Client: How does a binder grip helices where greasy leucine and valine side chains lie beside charged arginines? My target is the bacterial CRISPR-associated endoribonuclease Cas2.

Its sequence: MHVVIAFDVSDNRARYRVVRVLKGYARRVQKSVFEAVDLDRASYLRMRSLVEVHIDPSTDSVRYYRLCGSCVERVEHYGVGPGVLDGPEICEVV

My starting minibinder, 94 residues long: DIDELLRLHREIQDVRQELFKYLSKSEADEIDKEFIALVYEIADILEAMVAVEESGGEDVEEKKEQIRKDVEEAKRKFERLKAYVEELLKEKRQ

Co-folded model of the target and the binder:
């Protein structure tokens, strides 16, 4: 599965721990946004469990956007940073 | 069963949130370390259970039995922690 993970964590220590967990499963594409390519269900469920233990649900949030194959190809980005959910390379028309 | 583990994870988080209604992070630090460690154990069991369920094979029953033992141990650890929290909160509410 392909997953975009976006979070808003207020405590600096908790945020650091969330980032450390997510780095084991996904690439950091923005300060609070990670993208996972070809993540299996076991890893996805483990990742969620470990992220959520560091979340205070009264002040923080995390969102998981699970993308179907056609939706992945429609992901677009502009600016600095890698795109890990890029579709097949498209050559420029010559 | 995967749904059973997901319910257990939620129950653990509910007990932690109840604890934090009455104790600050610093006051609850020692017991919360035990809850966090338990969540990591459950996440590992969950990952193993999903992998066994999706792979199949001849040694599937042996792996399932080990997983059942690990789940029972995790449940026993949770019941001890839950009972300790309940006693602690009774003292606070007198």
């Amino acid at each position: 599965m392909h997953v975009v993970i976006a979070f808003d964590v207020s405590d600096n220590r908790a945020r650091y721990r969330v980032v450390r967990v997510l780095k084991g499963y996904a690439r950091r594409v923005q300060k609070s946004v990670f993208e996972a390519v070809d993540l299996d269900r076991a890893s996805y469920l483990r990742m969620r469990s470990l992220v959520e233990v560091h979340i205070d649900p009264s002040t923080d949030s995390v969102r998981y956007y699970r993308l179907c194959g056609s939706c992945v190809e429609r992901v677009e980005h502009y600016g600095v940073g890698p795109g890990v959910l890029d579709g097949p390379e498209i050559c420029e028309v010559v | 069963d995967i749904d059973e583990l997901l319910r257990l994870h939620r129950e653990i988080q509910d007990v932690r949130q109840e604890l934090f209604k009455y104790l600050s992070k610093s006051e609850a630090d020692e017991i919360d370390k035990e809850f966090i460690a338990l969540v990591y154990e459950i996440a590992d069991i969950l990952e193993a259970m999903v992998a066994v369920e999706e792979s199949g094979g001849e040694d599937v029953e042996e792996k399932k039995e080990q997983i059942r033992k690990d789940v029972e141990e995790a449940k026993r650890k949770f019941e001890r922690l839950k009972a300790y929290v309940e006693e602690l909160l009774k003292e606070k509410r007198q």

Consultant: It needs to cover the nonpolar patches while leaving the charges with partners or water. All structures and outcomes here are computed, with nothing measured in a laboratory.

Client: What do p.Glu47Trp and p.Ala51Val do together?

Consultant: Predicted affinity is much higher, and this mutant becomes the working design. In the binder's second helix, Trp47 gives up glutamate's salt bridge to target Arg46 but lies against both that residue and Ala42. Val51 newly grazes target Ala42. Broader nonpolar coverage probably helps, though neither mutation is isolated.

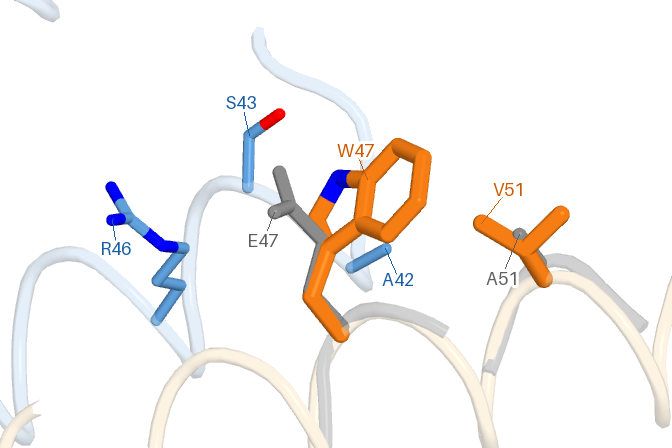
The p.Glu47Trp and p.Ala51Val sites by target Ala42, Ser43 and Arg46, with old side chains gray, new ones orange and target residues blue. Dashes in these pictures mark polar contacts in a single prediction; the text follows the consensus of the predictions, so the two can differ.

Client: And p.Arg16Asn with p.Asp44Thr and p.Leu46Arg?

Consultant: They rank far lower, with no reliable binding arrangement. The original residues hydrogen-bond to target Val53's backbone, pair with target Arg46 and rest on target Leu45, respectively. Any of those could be the costly sacrifice.

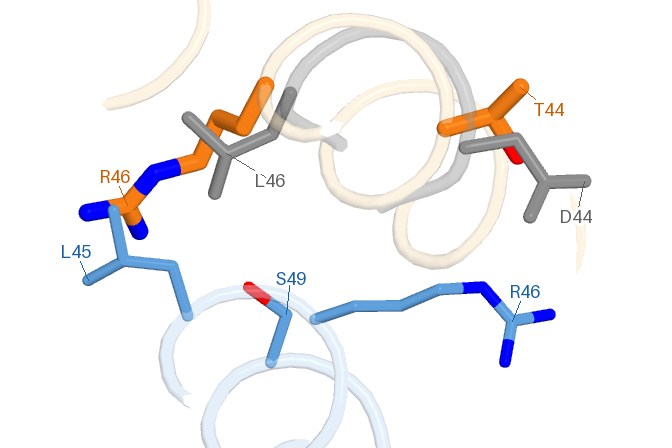
Mutations p.Leu46Arg and p.Asp44Thr, overlaid on the earlier pose, near target Leu45, Arg46 and Ser49.

Client: What about p.Ile36Leu plus p.Leu46Met?

Consultant: The pair is predicted to destabilize the complex greatly, leaving its geometry uncertain. Binder Ile36 and Leu46 normally meet target Val53 and Leu45. Both replacements are hydrophobic, so shape may matter.

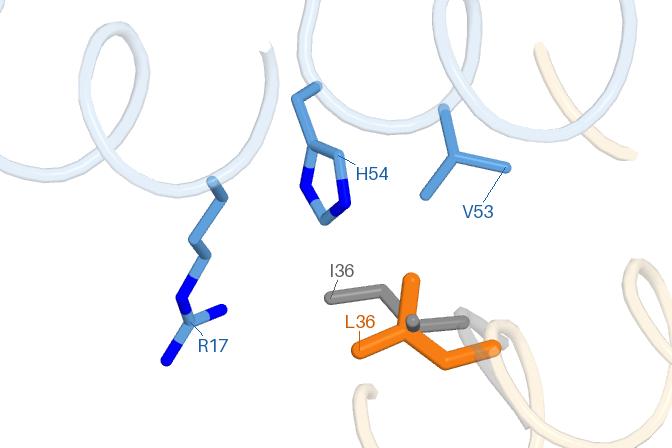
The p.Ile36Leu site with target Arg17, Val53 and His54.

Client: Suppose I combine p.Val39Thr and p.Ala43Lys?

Consultant: That is a large predicted loss, without a dependable pose. Binder Val39 and Ala43 sit against target Val53 and Leu50, where a hydroxyl and a long charged chain plausibly fit poorly.

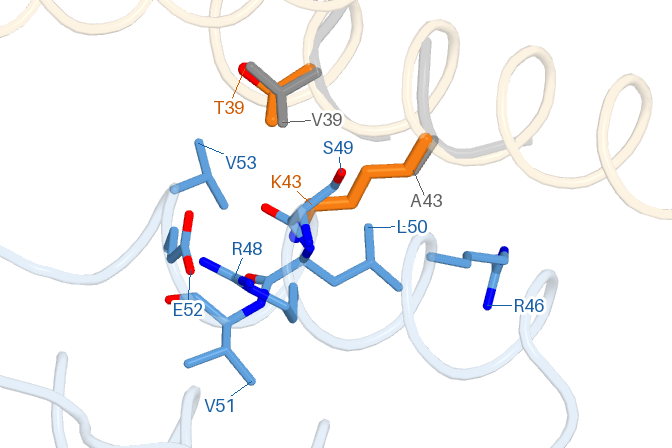
Mutations p.Ala43Lys and p.Val39Thr, superposed on the earlier pose, beside target Arg46, Ser49, Leu50 and Val53.

Client: How does p.Lys25Asn fare?

Consultant: It is predicted to be very harmful, and the binder has no convincing placement. Lys25, in a binder loop, only brushes target Asp11, so the contacts don't explain an effect this large.

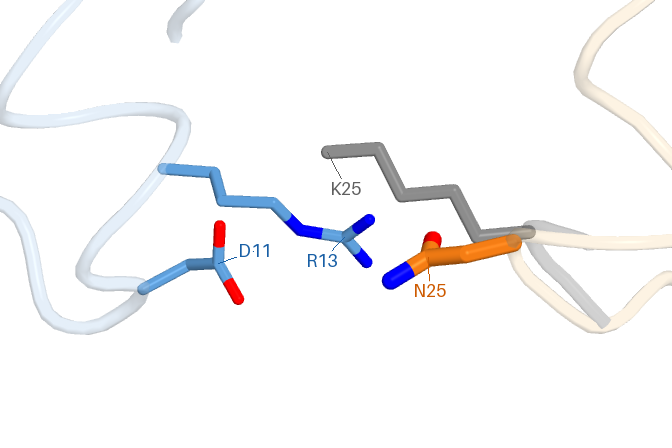
The p.Lys25Asn site near target Asp11 and Arg13.

Client: What happens with p.Ala43Arg and p.Asp44Arg?

Consultant: Predicted affinity is far lower, and the docking is unresolved. Binder Ala43's small contact with target Leu50 gives way to bulk, while Asp44's salt bridge partner, target Arg46, would face a like charge. Crowding and repulsion are both plausible.

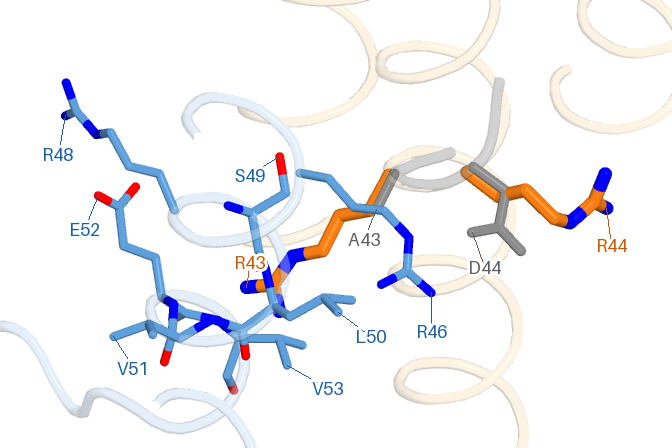
Mutations p.Ala43Arg and p.Asp44Arg, placed on the earlier pose, near target Arg46, Ser49 and Leu50.

Client: And p.Lys25Val with p.Ala43Val?

Consultant: This mutant ranks much lower, with no trustworthy pose. Valine may crowd target Leu50 where alanine fits, but changing binder Lys25, beside target Asp11, could suffice.

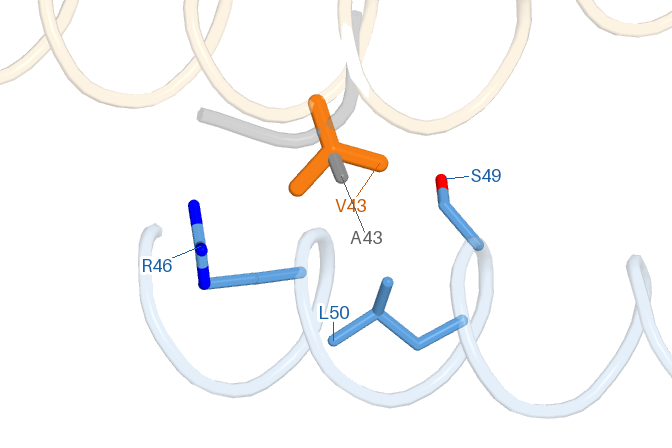
The p.Ala43Val site with target Arg46, Ser49 and Leu50.

Client: What does p.Glu54Asp do?

Consultant: It is predicted to be harmful. Binder residue 54 forms a salt bridge with target Arg41 either way. The shorter chain may make it less comfortably, but the contacts show no difference.

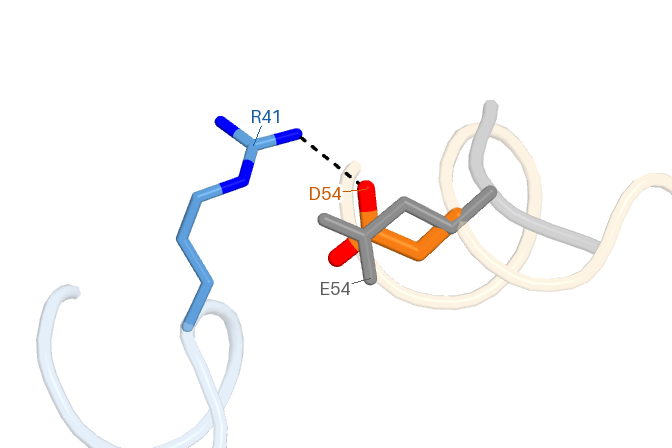
The p.Glu54Asp site and target Arg41.

Client: How about p.Tyr40Trp?

Consultant: A large predicted loss follows, with no settled arrangement. Binder Tyr40 leans on target Leu50 and hydrogen-bonds to target His54. Tryptophan is bigger and lacks the hydroxyl, so it probably cannot do both jobs.

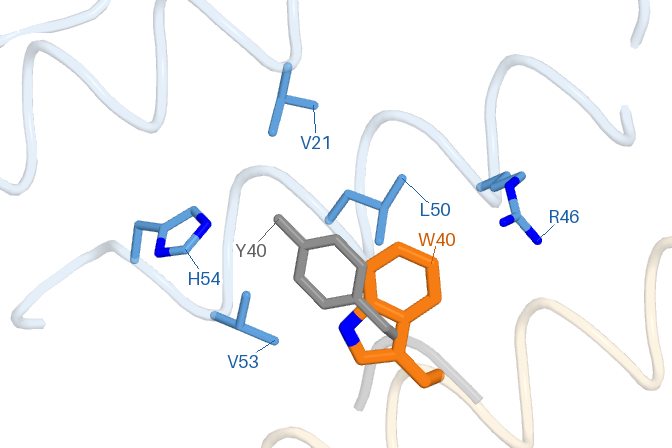
The p.Tyr40Trp site among target Val21, Arg46, Leu50, Val53 and His54.

Client: And p.Trp47Tyr?

Consultant: Predicted affinity is higher, so the working design takes it. Tyrosine keeps the contacts with target Ala42 and Arg46 and adds Ser43, although binder His9 loses a hydrogen bond to target Ser49's backbone. The slimmer ring, with its polar tip, may suit this partly polar surface better.

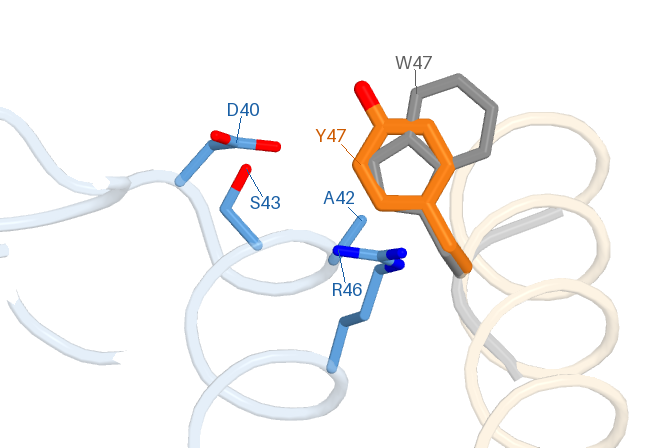
The p.Trp47Tyr site by target Asp40, Ala42, Ser43 and Arg46.

Client: What comes of p.Ile36Leu with p.Val39Ile?

Consultant: They are predicted to be very harmful, leaving no credible pose. Both binder positions normally touch target Val53. Both mutants containing Leu36 fare badly, which casts suspicion on it, though neither tests it alone.

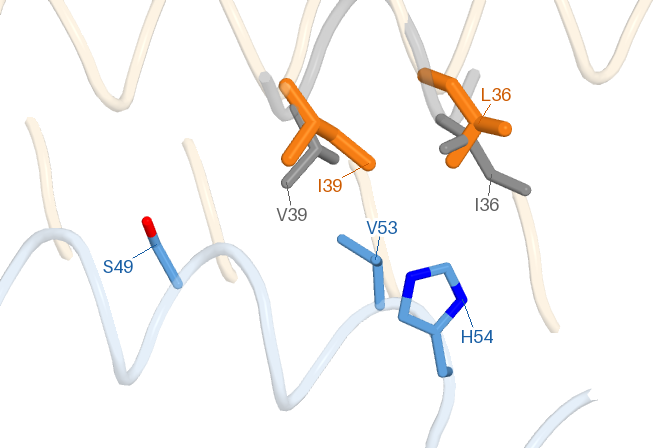
Mutations p.Val39Ile and p.Ile36Leu near target Ser49, Val53 and His54.

Client: Consider p.Gln13Tyr and p.Val50Ala.

Consultant: Together they rank far lower, and the binder's placement is uncertain. Gln13, in its first helix, originally hydrogen-bonds to target Glu52's backbone, while its Val50 covers target Arg41 and Ala42. Added bulk at one site or reduced coverage at the other could be responsible.

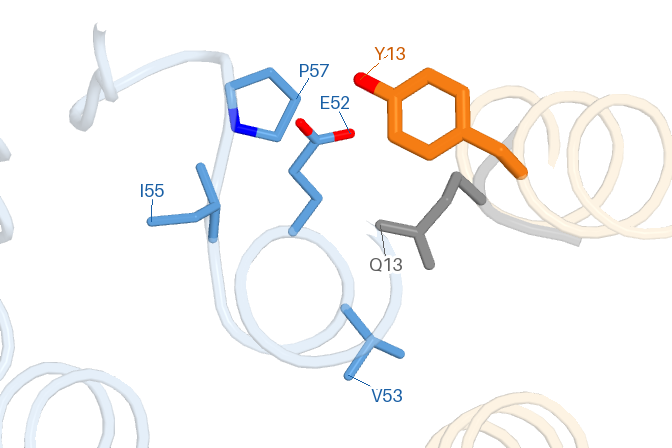
The p.Gln13Tyr site with target Glu52, Val53, Ile55 and Pro57.

Client: What about p.Ile2Val, p.His9Glu and p.Ile36Val?

Consultant: They are predicted to stabilize the complex, and all enter the working design. Binder residue 2 still skims target Arg41 and Leu45. Glu9 hydrogen-bonds to target Ser49, which histidine merely rests against. Val36 keeps contact with target Val53, which binder Tyr40 now also reaches. The new bond or adjusted packing may help, but the credit can't be divided.

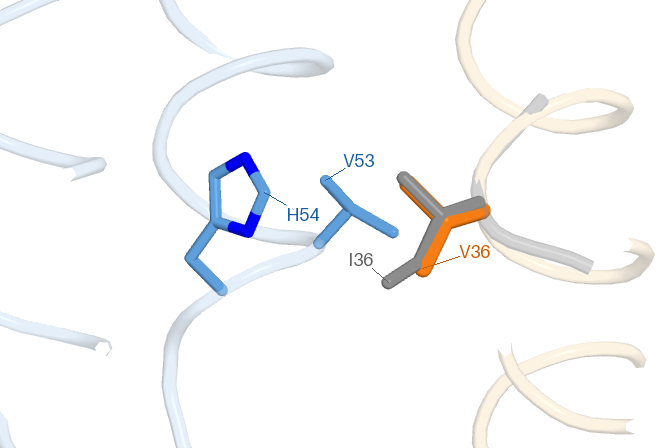
The p.Ile36Val site beside target Val53 and His54.

Client: And p.Tyr40His with p.Tyr47Glu?

Consultant: Predicted affinity is much lower. Binder His40 keeps target Leu50 but loses Val53 and the hydrogen bond to His54. Binder Glu47 regains its salt bridge to target Arg46 but loses Ser43. New contacts from binder Val36 and Val39, to target His54 and Ser49 respectively, apparently cannot make up for the tyrosines.

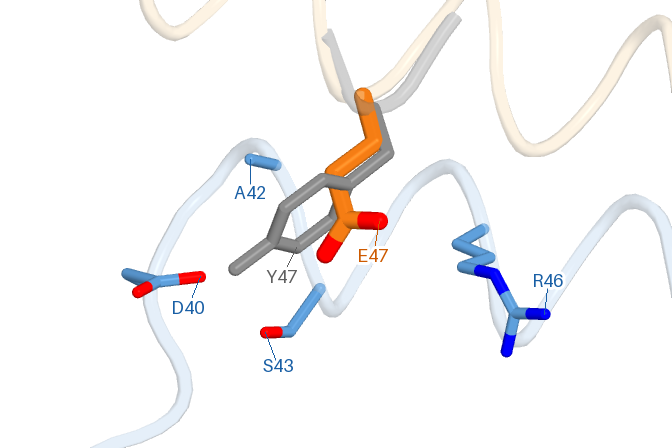
The p.Tyr47Glu site with target Asp40, Ala42, Ser43 and Arg46.

Client: What does p.Arg16Asn do alone?

Consultant: It ranks lower. Arginine hydrogen-bonds from the binder's first helix to target Val53's backbone, whereas asparagine makes no lasting contact, probably because it is too short.

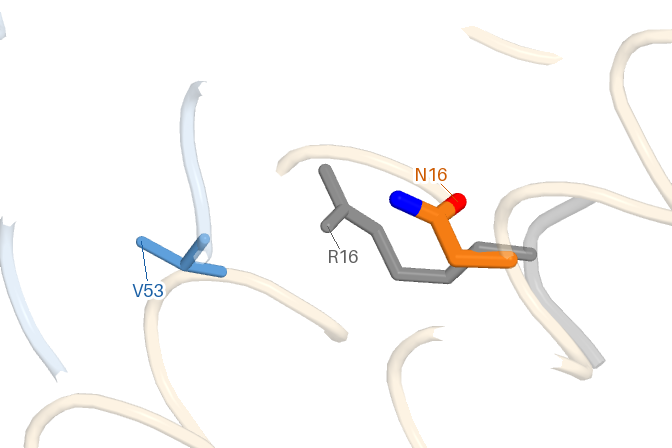
The p.Arg16Asn site and target Val53.

Client: How do p.Gln13Arg and p.Glu53Asp fare?

Consultant: The result is a predicted loss. Binder residue 13 gives up its light touch on target Ile55 and Pro57, and binder residue 53 its salt bridge to target Arg41, despite staying acidic. That suggests reach matters. Binder Lys25 gains a salt bridge to target Asp11, seemingly too little compensation.

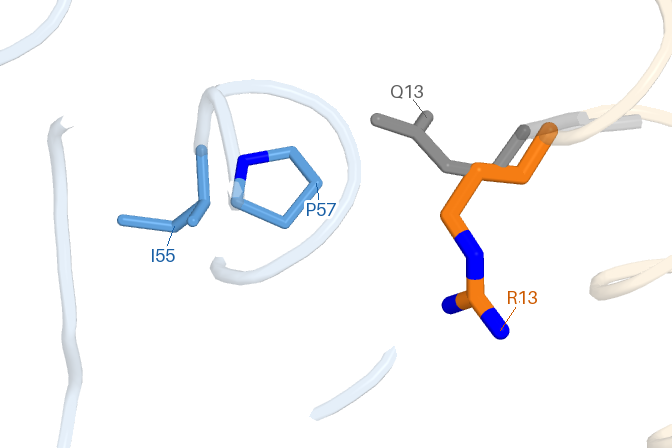
The p.Gln13Arg site near target Ile55 and Pro57.

Client: And p.Tyr40Met?

Consultant: It is predicted to destabilize the complex severely, with no reliable pose. Methionine has neither tyrosine's ring to lay over target Leu50 and Val53 nor its hydroxyl for His54. As with tryptophan and histidine, that particular combination of shape and hydrogen bonding seems to be missed.

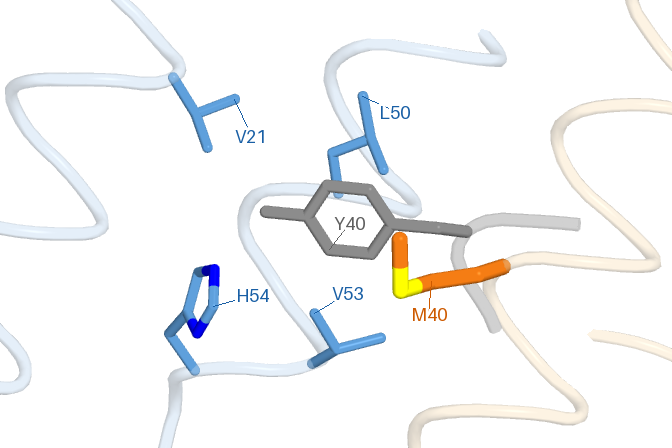
The p.Tyr40Met site among target Val21, Leu50, Val53 and His54.

Client: What of p.Gln13Lys, p.Val50Ile and p.Glu54Leu?

Consultant: This mutant ranks far lower and has no well-defined docking. In the working design, Gln13 grazes target Ile55 and Pro57, Val50 rests on target Arg41 and Ala42, and Glu54 just reaches Arg41. Extra bulk and lost negative charge near that arginine are possible causes.

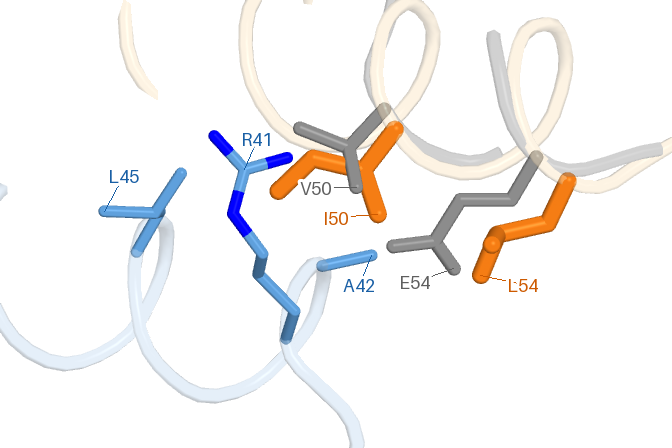
Mutations p.Val50Ile and p.Glu54Leu, overlaid on the earlier pose, by target Arg41, Ala42 and Leu45.

Client: And p.Glu9Val, p.Val39Met and p.Val51Tyr?

Consultant: Predicted affinity is lower. Valine at binder position 9 cannot keep the hydrogen bond to target Ser49. Binder Met39 still meets target Val53, and Tyr51 still only grazes target Ala42. The missing bond is the clearest suspect, though it isn't isolated.

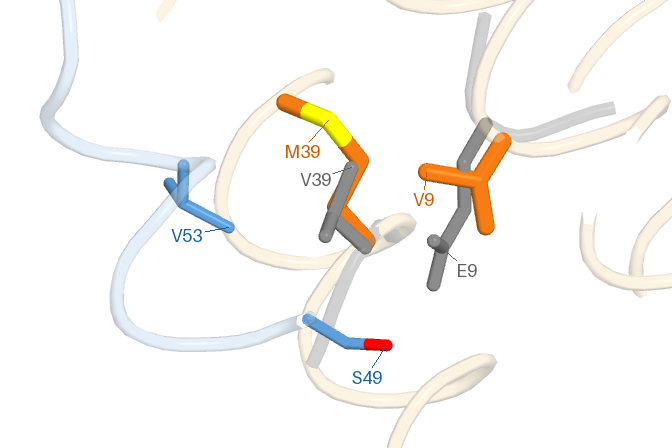
Mutations p.Val39Met and p.Glu9Val near target Ser49 and Val53.

Client: Which design comes out best overall?

Consultant: The one carrying p.Ile2Val, p.His9Glu, p.Ile36Val, p.Glu47Tyr and p.Ala51Val. It ranks far higher than the start, with a confidently predicted interface.

Its sequence: DVDELLRLEREIQDVRQELFKYLSKSEADEIDKEFVALVYEIADILYAMVVVEESGGEDVEEKKEQIRKDVEEAKRKFERLKAYVEELLKEKRQ

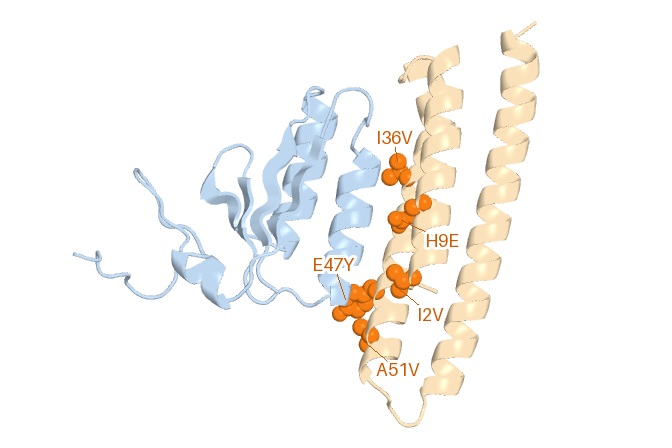
The whole final complex, with the target pale blue, the binder pale orange and side chains differing from the start as orange spheres.

Client: So what does this target want from a binder?

Consultant: The predictions favor compact nonpolar residues along the binder's second helix: Val36 and Val39 against target Val53, Ala43 against target Leu50, and Val50 against target Arg41 and Ala42. Among them, they favor Tyr40, spanning target Leu50, Val53 and His54, and Tyr47, covering target Ala42, Ser43 and Arg46.

Around that core, they favor acids for the target's arginines, with binder Asp44 meeting Arg46, and Glu53 and Glu54 near Arg41. From the first helix, Glu9 and Arg16 hydrogen-bond to target Ser49 and the Val53 backbone, while Gln17 rests on target Pro57.

They argue against replacing binder Tyr40 or Lys25 and against shortening Arg16 or Glu54. On weaker evidence, from combined mutations, they also disfavor Leu36, a shorter acid at 53, bulk at 43 and positive charge facing target Arg46.